Engineer: What is the target here?

Analyst: An interferon a3-like protein from Anguilla, the freshwater eels. Interferons are signalling proteins of antiviral defence. The sequence may be one domain of the full protein.

Target sequence: MGGDITDARVHVPFPKTLYTSIHKAQVDDKVKFVHASIDQIIKLFDGNLDAVTWNRLKLEHFLIILDRQSRELQKCVSSASKYEKRLNRYFRKLKKNILKQRKYDAHSWELIRKEVLRHLQRLDLIMAATKTSVN

Engineer: The binder is a nanobody of 118 residues, numbered straight along the chain rather than by an antibody scheme.

Starting design: QVQLVESGGGLVQPGGSLRLSCVDSRSISSRYRKNWYRQAPGKERELVAALGTDGDAWYADSVKGRFTISRDNAKNTVYLQMRDLKPEDTAVYYCNLYSVVGLRSTPWGQGTQVTVSS

This is the structural model for those sequences.
Amino acid sequence: MGGDITDARVHVPFPKTLYTSIHKAQVDDKVKFVHASIDQIIKLFDGNLDAVTWNRLKLEHFLIILDRQSRELQKCVSSASKYEKRLNRYFRKLKKNILKQRKYDAHSWELIRKEVLRHLQRLDLIMAATKTSVN
Amino acid sequence: QVQLVESGGGLVQPGGSLRLSCVDSRSISSRYRKNWYRQAPGKERELVAALGTDGDAWYADSVKGRFTISRDNAKNTVYLQMRDLKPEDTAVYYCNLYSVVGLRSTPWGQGTQVTVSS
Repeated sequence: MGGDITDARVHVPFPKTLYTSIHKAQVDDKVKFVHASIDQIIKLFDGNLDAVTWNRLKLEHFLIILDRQSRELQKCVSSASKYEKRLNRYFRKLKKNILKQRKYDAHSWELIRKEVLRHLQRLDLIMAATKTSVN
Repeated sequence: QVQLVESGGGLVQPGGSLRLSCVDSRSISSRYRKNWYRQAPGKERELVAALGTDGDAWYADSVKGRFTISRDNAKNTVYLQMRDLKPEDTAVYYCNLYSVVGLRSTPWGQGTQVTVSS
């Protein structure tokens, strides 16, 4: 089931090729990509949250942590990621085909949560690869 | 302590245009949804336009096609361009910002009066 949302009625492929490309990229491009991706993730939560079943305080803390990480990365970013258009297109599909199509219901938000977790796991691996060894 | 300041209202004839401005000295980050509301006498405040953090705009059906929301990042200013104004657009117009990370809105400002009369 790699690359697709688990709901068979809605298909937004996980962008595997984008992550394959970034794996080979230089550190600067990796940092720009992580920053752009976190920014897009935060923007997904600029929607109707009324049907969200999650703890509101935990959601707020999660978004604050992401925003802090984005601000820290912003200090290291001099220009936009070359992957920005592909990221924007993918995240617009998530918003349109999952959230808007289901009118922001609880199920659509659960699909978004699972997809965001997949991205965050991949982004953590990218950031780990950019850190220097402790010497 | 710093609050939003609305301006640009006034008296205009039906069919006329006005551009409202909302300035925030706190440096509007990309984490805020920008909103314009209006409140006519004896009515509840209603959302008329919103500019999402992704740059997408939303408009109430009553103003769609006539109003345009936009932002000037360099001036920390949100605009509401109103065209083809009608008497039913007469109201006090307010802006506010919704923090997507804080999950809360800014307090209401003084607003700016728009009056459309023949």

Engineer: What does the site look like?

Analyst: Mostly helical, with one loop. On the target, D39, I42, K43 and F45 lead into a loop holding D46, G47 and L49. A second helical stretch offers R56, L59, E60, L63, I64, D67 and S70, and K95 and K100 add positive charge. So there is a greasy strip with acids around it and a basic patch to one side. In the parent, binder R31 and R33 (CDR1) pair with target acids, T53, D54 and D56 (CDR2) cover D46 and the basic patch, and V100, V101, L103 and R104 (CDR3) lie along the second stretch and its edges. The structures and the verdicts alike come from a predictive model; nothing here is measured, and real binding is unknown.

Engineer: Start in CDR1. Is R31L a gain-of-affinity substitution?

Analyst: No, predicted affinity falls sharply, so the parent stays. R31 forms salt bridges with the target's D39 and D67, hydrogen-bonds to S70 and packs against I42. L31 keeps only greasy contact, with I42 and K43. The likely reason is lost charge: leucine cannot answer two acids.

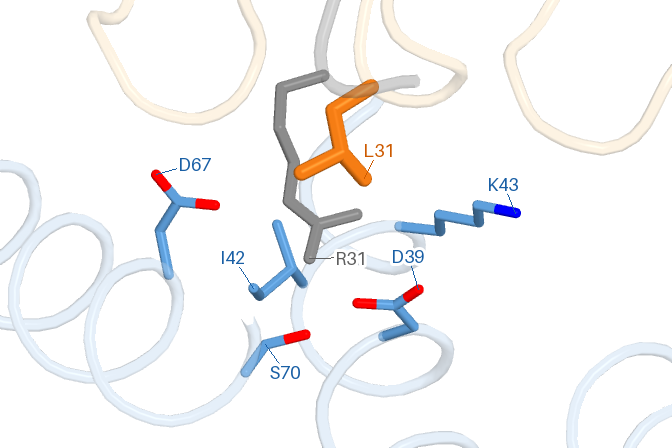
R31L, with the old side chain in gray, the new one in orange and target residues D39, I42, K43, D67 and S70 in blue. Only one of the repeated predictions is pictured each time, with dashes for its possible hydrogen bonds; some don't hold up in repeat predictions, and the text doesn't count them.

Engineer: Also in CDR1, does R33K confer improved recognition of the target?

Analyst: No; recognition is predicted to be far worse, and the parent stays. R33 has a salt bridge to the target's D46 and packs on it. K33 still packs there and hydrogen-bonds to D46's backbone, but the salt bridge is gone. Elsewhere, binder V101 loses its contact with L63, and binder D54 ends up near D46, acid beside acid. Positive charge alone seems not to be enough at 33.

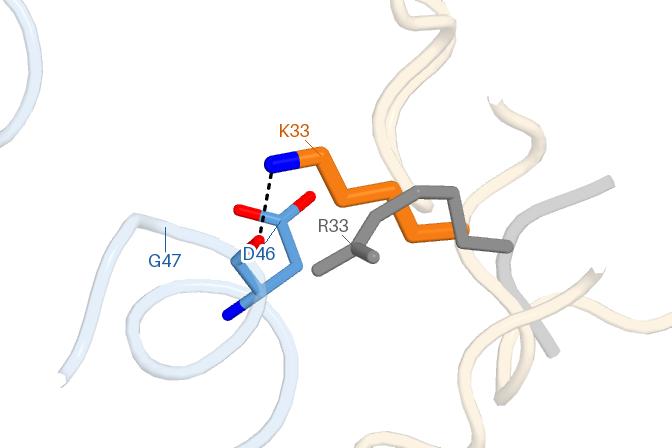
R33K, shown with target residues D46 and G47.

Engineer: Would R33H hurt how this binder sticks to the target?

Analyst: Yes, it's predicted to hurt badly, and the parent is kept. The model finds no placement for H33 that can be trusted, so its new contacts can't be read. What is at stake is the D46 salt bridge, and histidine, smaller and at most weakly charged, is probably a poor stand-in for arginine.

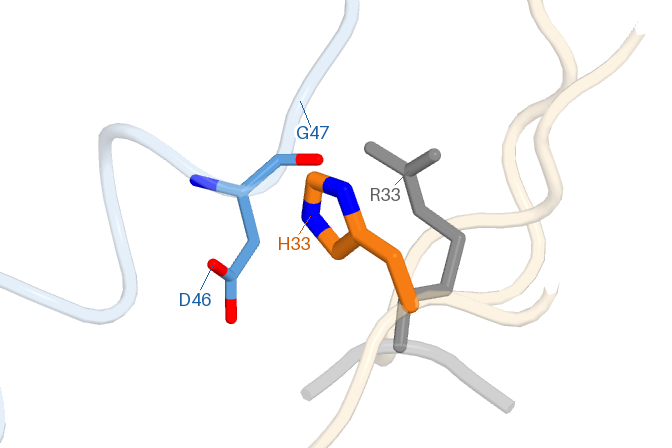
R33H, shown with target residues D46 and G47.

Engineer: Choose one label for R33T: beneficial, detrimental or neutral.

Analyst: Detrimental, and strongly so, by prediction. The parent stands. Threonine is short and uncharged, so it cannot form a salt bridge with the target's D46, which probably matters here. The candidate's own pose is too uncertain to say more.

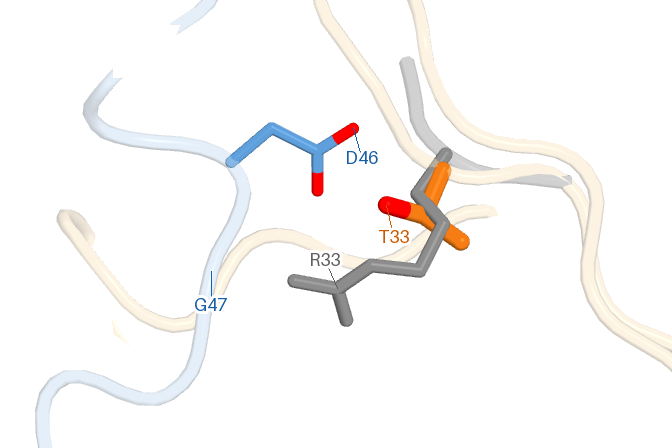
R33T, laid onto the parent's pose, with target residues D46 and G47.

Engineer: Over to CDR3. Is V101K a gain-of-affinity substitution?

Analyst: No, a large loss of affinity is predicted, and the parent carries on. V101 packs against the target's L63, I64 and D67. No reliable pose emerges for K101. D67 might seem to invite a lysine, but putting a charge among L63 and I64 is probably costly.

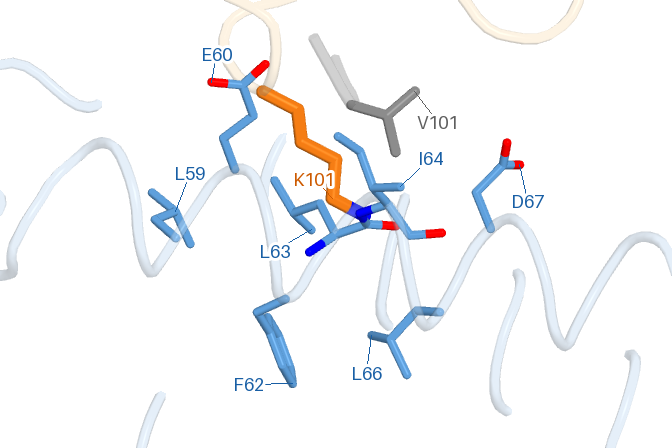
V101K, laid onto the parent's pose, with target residues including L59, E60, L63, I64 and D67.

Engineer: Now three mutations together, S30A and R31K in CDR1 and T53V in CDR2. Do they confer improved recognition?

Analyst: No, recognition is predicted to worsen, though less drastically than with the earlier candidates. The parent remains. K31 keeps the salt bridges to the target's D39 and D67 and the packing on I42, but loses the hydrogen bond to S70. T53 hydrogen-bonds to D46 through both backbone and side chain; V53 keeps only the backbone one and gains packing on K43. Residue 30 merely shifts from grazing D39 to grazing K43. Lost polar contacts may explain the drop, but the blame can't be divided among the three.

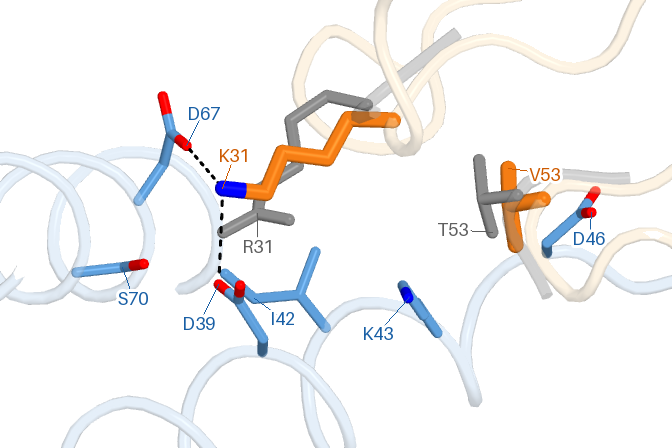
R31K and T53V, shown with target residues D39, I42, K43, D46, D67 and S70.

Engineer: Back to 33. Would R33S hurt how the binder sticks?

Analyst: Yes, severely, according to the prediction, so the parent is unchanged. Serine is polar but tiny and neutral, and it cannot replace arginine's salt bridge to the target's D46. Its modelled position is not dependable enough to show what it touches instead.

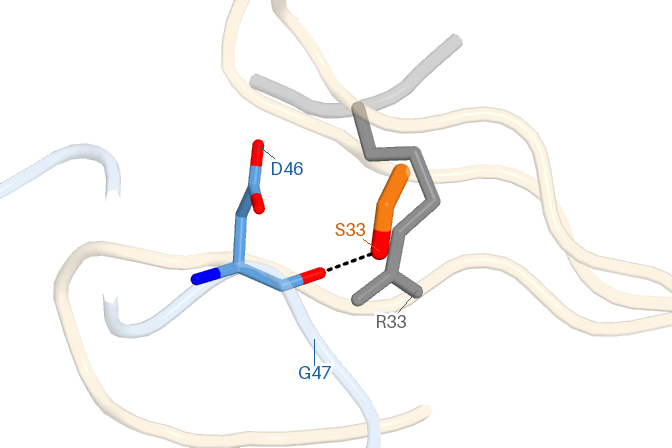
R33S, shown with target residues D46 and G47.

Engineer: And R33V: beneficial, detrimental or neutral?

Analyst: Detrimental, again by a wide predicted margin. The parent holds. Valine is greasy and uncharged, so it too gives up the charge pairing with the target's D46, the probable cause. The new contacts can't be read with confidence.

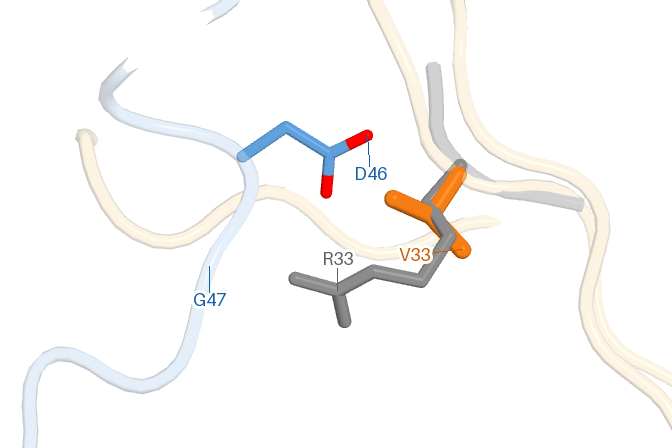
R33V, laid onto the parent's pose, with target residues D46 and G47.

Engineer: In CDR2, is T53W a gain-of-affinity substitution?

Analyst: No, affinity is predicted to drop steeply, and the parent stays. T53 is a small residue that packs on the target's D46 and hydrogen-bonds to it. Tryptophan is far bulkier and probably doesn't fit that close contact, though its pose is too unsure to confirm this.

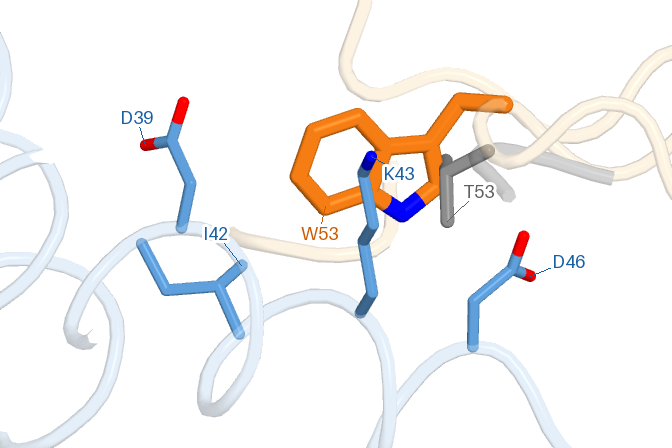
T53W, shown with target residues D39, I42, K43 and D46.

Engineer: Another set of three: R31L in CDR1 with V100I and G102R in CDR3. Is recognition improved?

Analyst: No, it is predicted to be much worse, and none of the three is kept. R31L already fails alone, giving up charge pairing with the target's D39 and D67, so it probably accounts for much of this. V100 packs on F45 and D46, while G102 only grazes E60. With no trustworthy pose for the candidate, V100I and G102R can't be judged from this result.

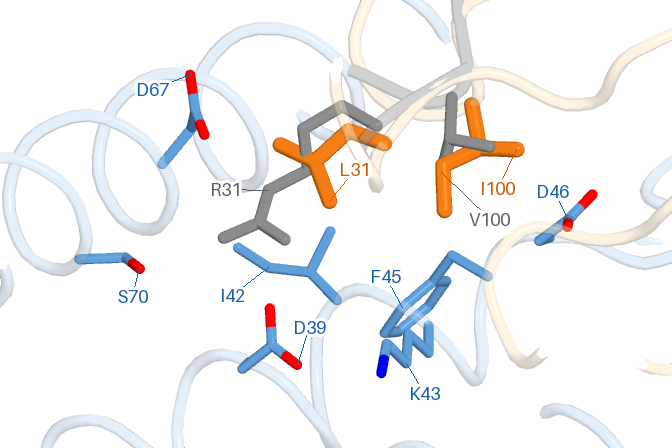
R31L and V100I, laid onto the parent's pose, with target residues D39, I42, K43, F45, D46, D67 and S70.

Engineer: Would V101H hurt binding?

Analyst: Yes, a large predicted loss; the parent is retained. As with lysine, a more polar side chain replaces valine against the target's L63 and I64, which is probably a poor match. Where H101 ends up is unclear.

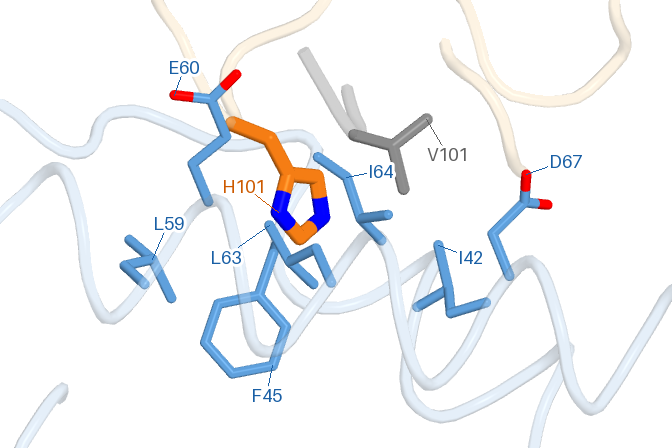
V101H, laid onto the parent's pose, with target residues including I42, F45, L59, L63, I64 and D67.

Engineer: Next door, pick a label for V100A.

Analyst: Detrimental, with a large predicted drop, so the parent stays. V100 packs on the target's F45 and D46. Alanine is still nonpolar but smaller, so it probably fills that contact less well. The model gives no firm pose to check.

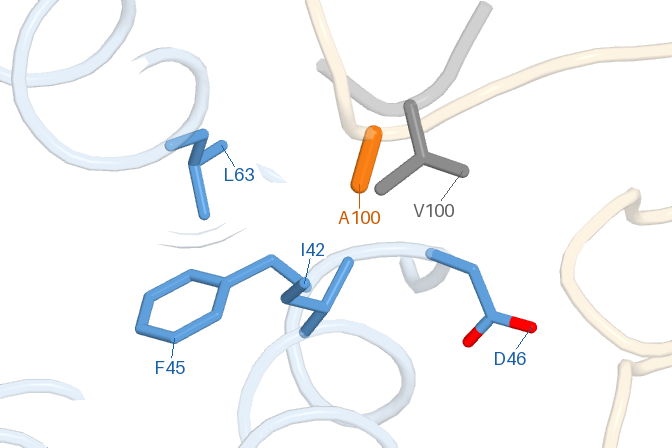
V100A, shown with target residues I42, F45, D46 and L63.

Engineer: Three at once again: R33K in CDR1, V101I and L103D in CDR3. A gain of affinity?

Analyst: No, predicted affinity is far lower, and all three are dropped. R33K is already damaging alone. L103 packs on the target's R56, L59 and E60, and an aspartate there would put an acid near E60, a plausible further cost. V101I is a milder change, but its effect is hidden by the other two, and the pose is unreliable.

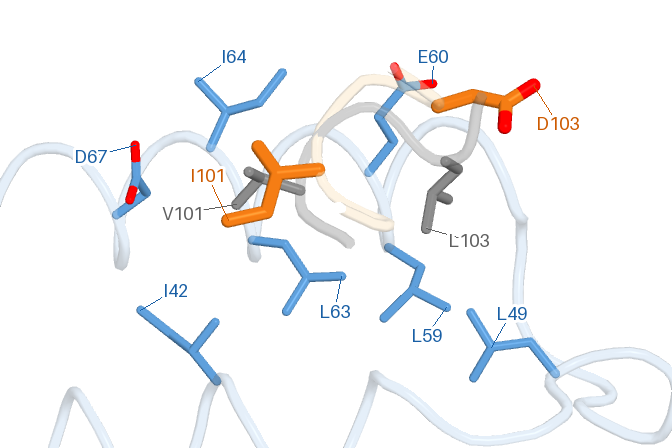
V101I and L103D, shown with target residues including L49, L59, E60, L63, I64 and D67.

Engineer: Does L103Y confer improved recognition?

Analyst: No, recognition is predicted to fall far below the parent's, which stays. Tyrosine is larger than leucine and carries a polar hydroxyl, so it may suit the contact with the target's R56, L59 and E60 less well. That is tentative, since its placement is unresolved.

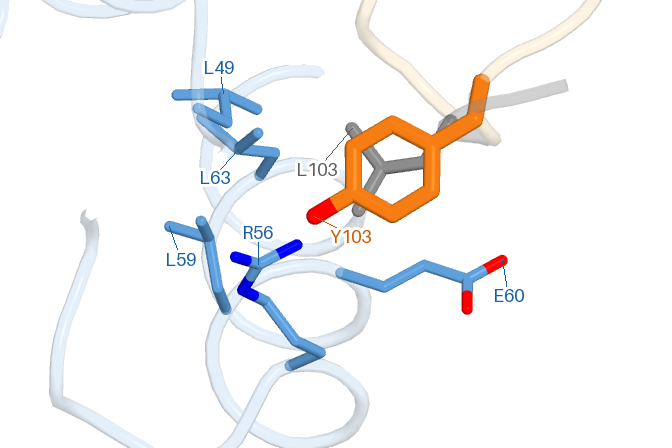
L103Y, shown with target residues L49, R56, L59, E60 and L63.

Engineer: In CDR2, would G52A hurt how this binder sticks?

Analyst: No, it's predicted to help, and G52A is carried forward into a new parent. The contacts offer little explanation: G52 grazes the target's D46, and A52 grazes D46 and K95. The slightly larger side chain may add a little contact.

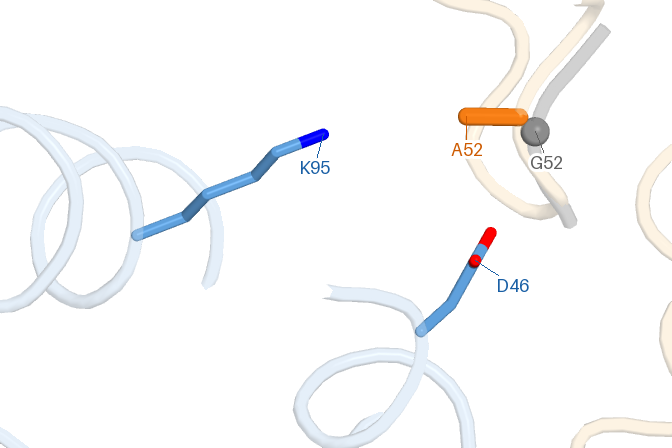
G52A, shown with target residues D46 and K95.

Engineer: On that parent, I28F and S30D in CDR1 with G102R in CDR3. Which label?

Analyst: Beneficial, by prediction, and all three join G52A in the parent. R102 now packs on the target's I64, where G102 only grazed E60. At 30, the serine's hydrogen bond to D39 is lost and D30 sits near that acid, which should be unfavorable, though it also packs on K43. Residue 28 has no steady target contact before or after. The new R102 packing may help, but the gain can't be assigned to any one mutation.

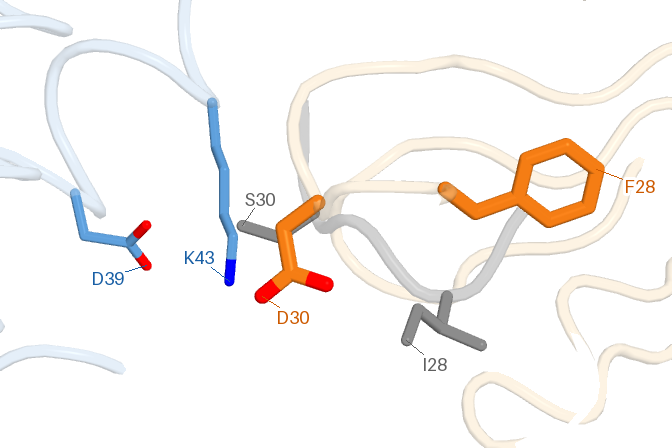
I28F and S30D, shown with target residues D39 and K43.

Engineer: Last in CDR2, is W58N a gain-of-affinity substitution?

Analyst: Yes, affinity is predicted to improve, and W58N is carried forward. The contacts don't explain why. Neither W58 nor N58 steadily touches the target, and D54's backbone hydrogen bond to the target's R92 is even lost.

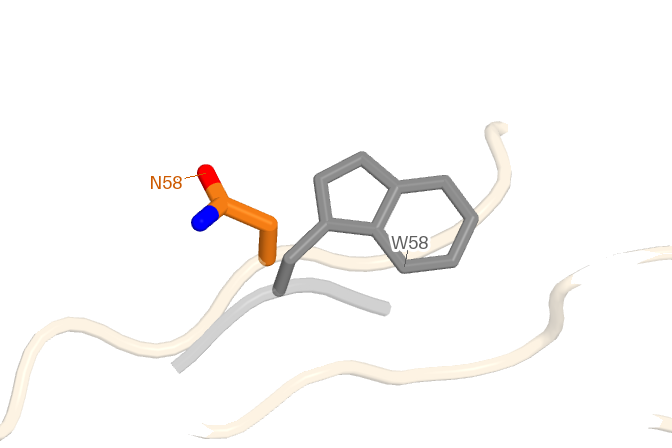
W58N, with no target residue close enough to be drawn.

Engineer: So which design is the overall best?

Analyst: The one carrying I28F, S30D, G52A, W58N and G102R, predicted to be far better than the start.

Final design: QVQLVESGGGLVQPGGSLRLSCVDSRSFSDRYRKNWYRQAPGKERELVAALATDGDANYADSVKGRFTISRDNAKNTVYLQMRDLKPEDTAVYYCNLYSVVRLRSTPWGQGTQVTVSS

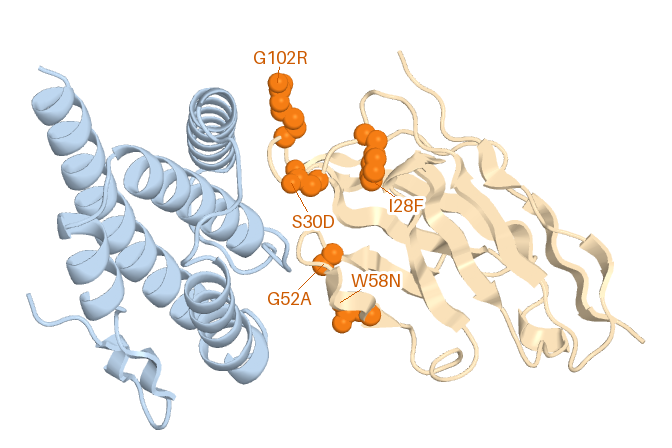
The whole final complex, target in pale blue and binder in pale orange, with the side chains that differ from the start as orange spheres.

Engineer: What does this target want from a binder?

Analyst: The predictions favor arginine at 33, facing the target's D46: lysine, histidine, threonine, serine and valine all lose heavily there. They favor arginine at 31 too, between D39 and D67. Leucine fails; lysine keeps the salt bridges, but was tried only in a losing group. At 53, a small polar residue beside D46 looks best. Tryptophan fails, and valine's part in its group is unresolved.

In CDR3, keep 100, 101 and 103 greasy and close to their present size. Avoid alanine at 100, lysine or histidine at 101, and tyrosine at 103. Isoleucine at 100 or 101 and aspartate at 103 were seen only in losing groups, so those verdicts stay open. D54 and D56 were never varied, but their salt bridges to the basic patch, K95 and K100 in the final model, are a reason to keep them acidic.

Around that core, alanine at 52 and asparagine at 58 are each favored on their own, without a clear contact to explain it. F28, D30 and R102 are favored only as a set.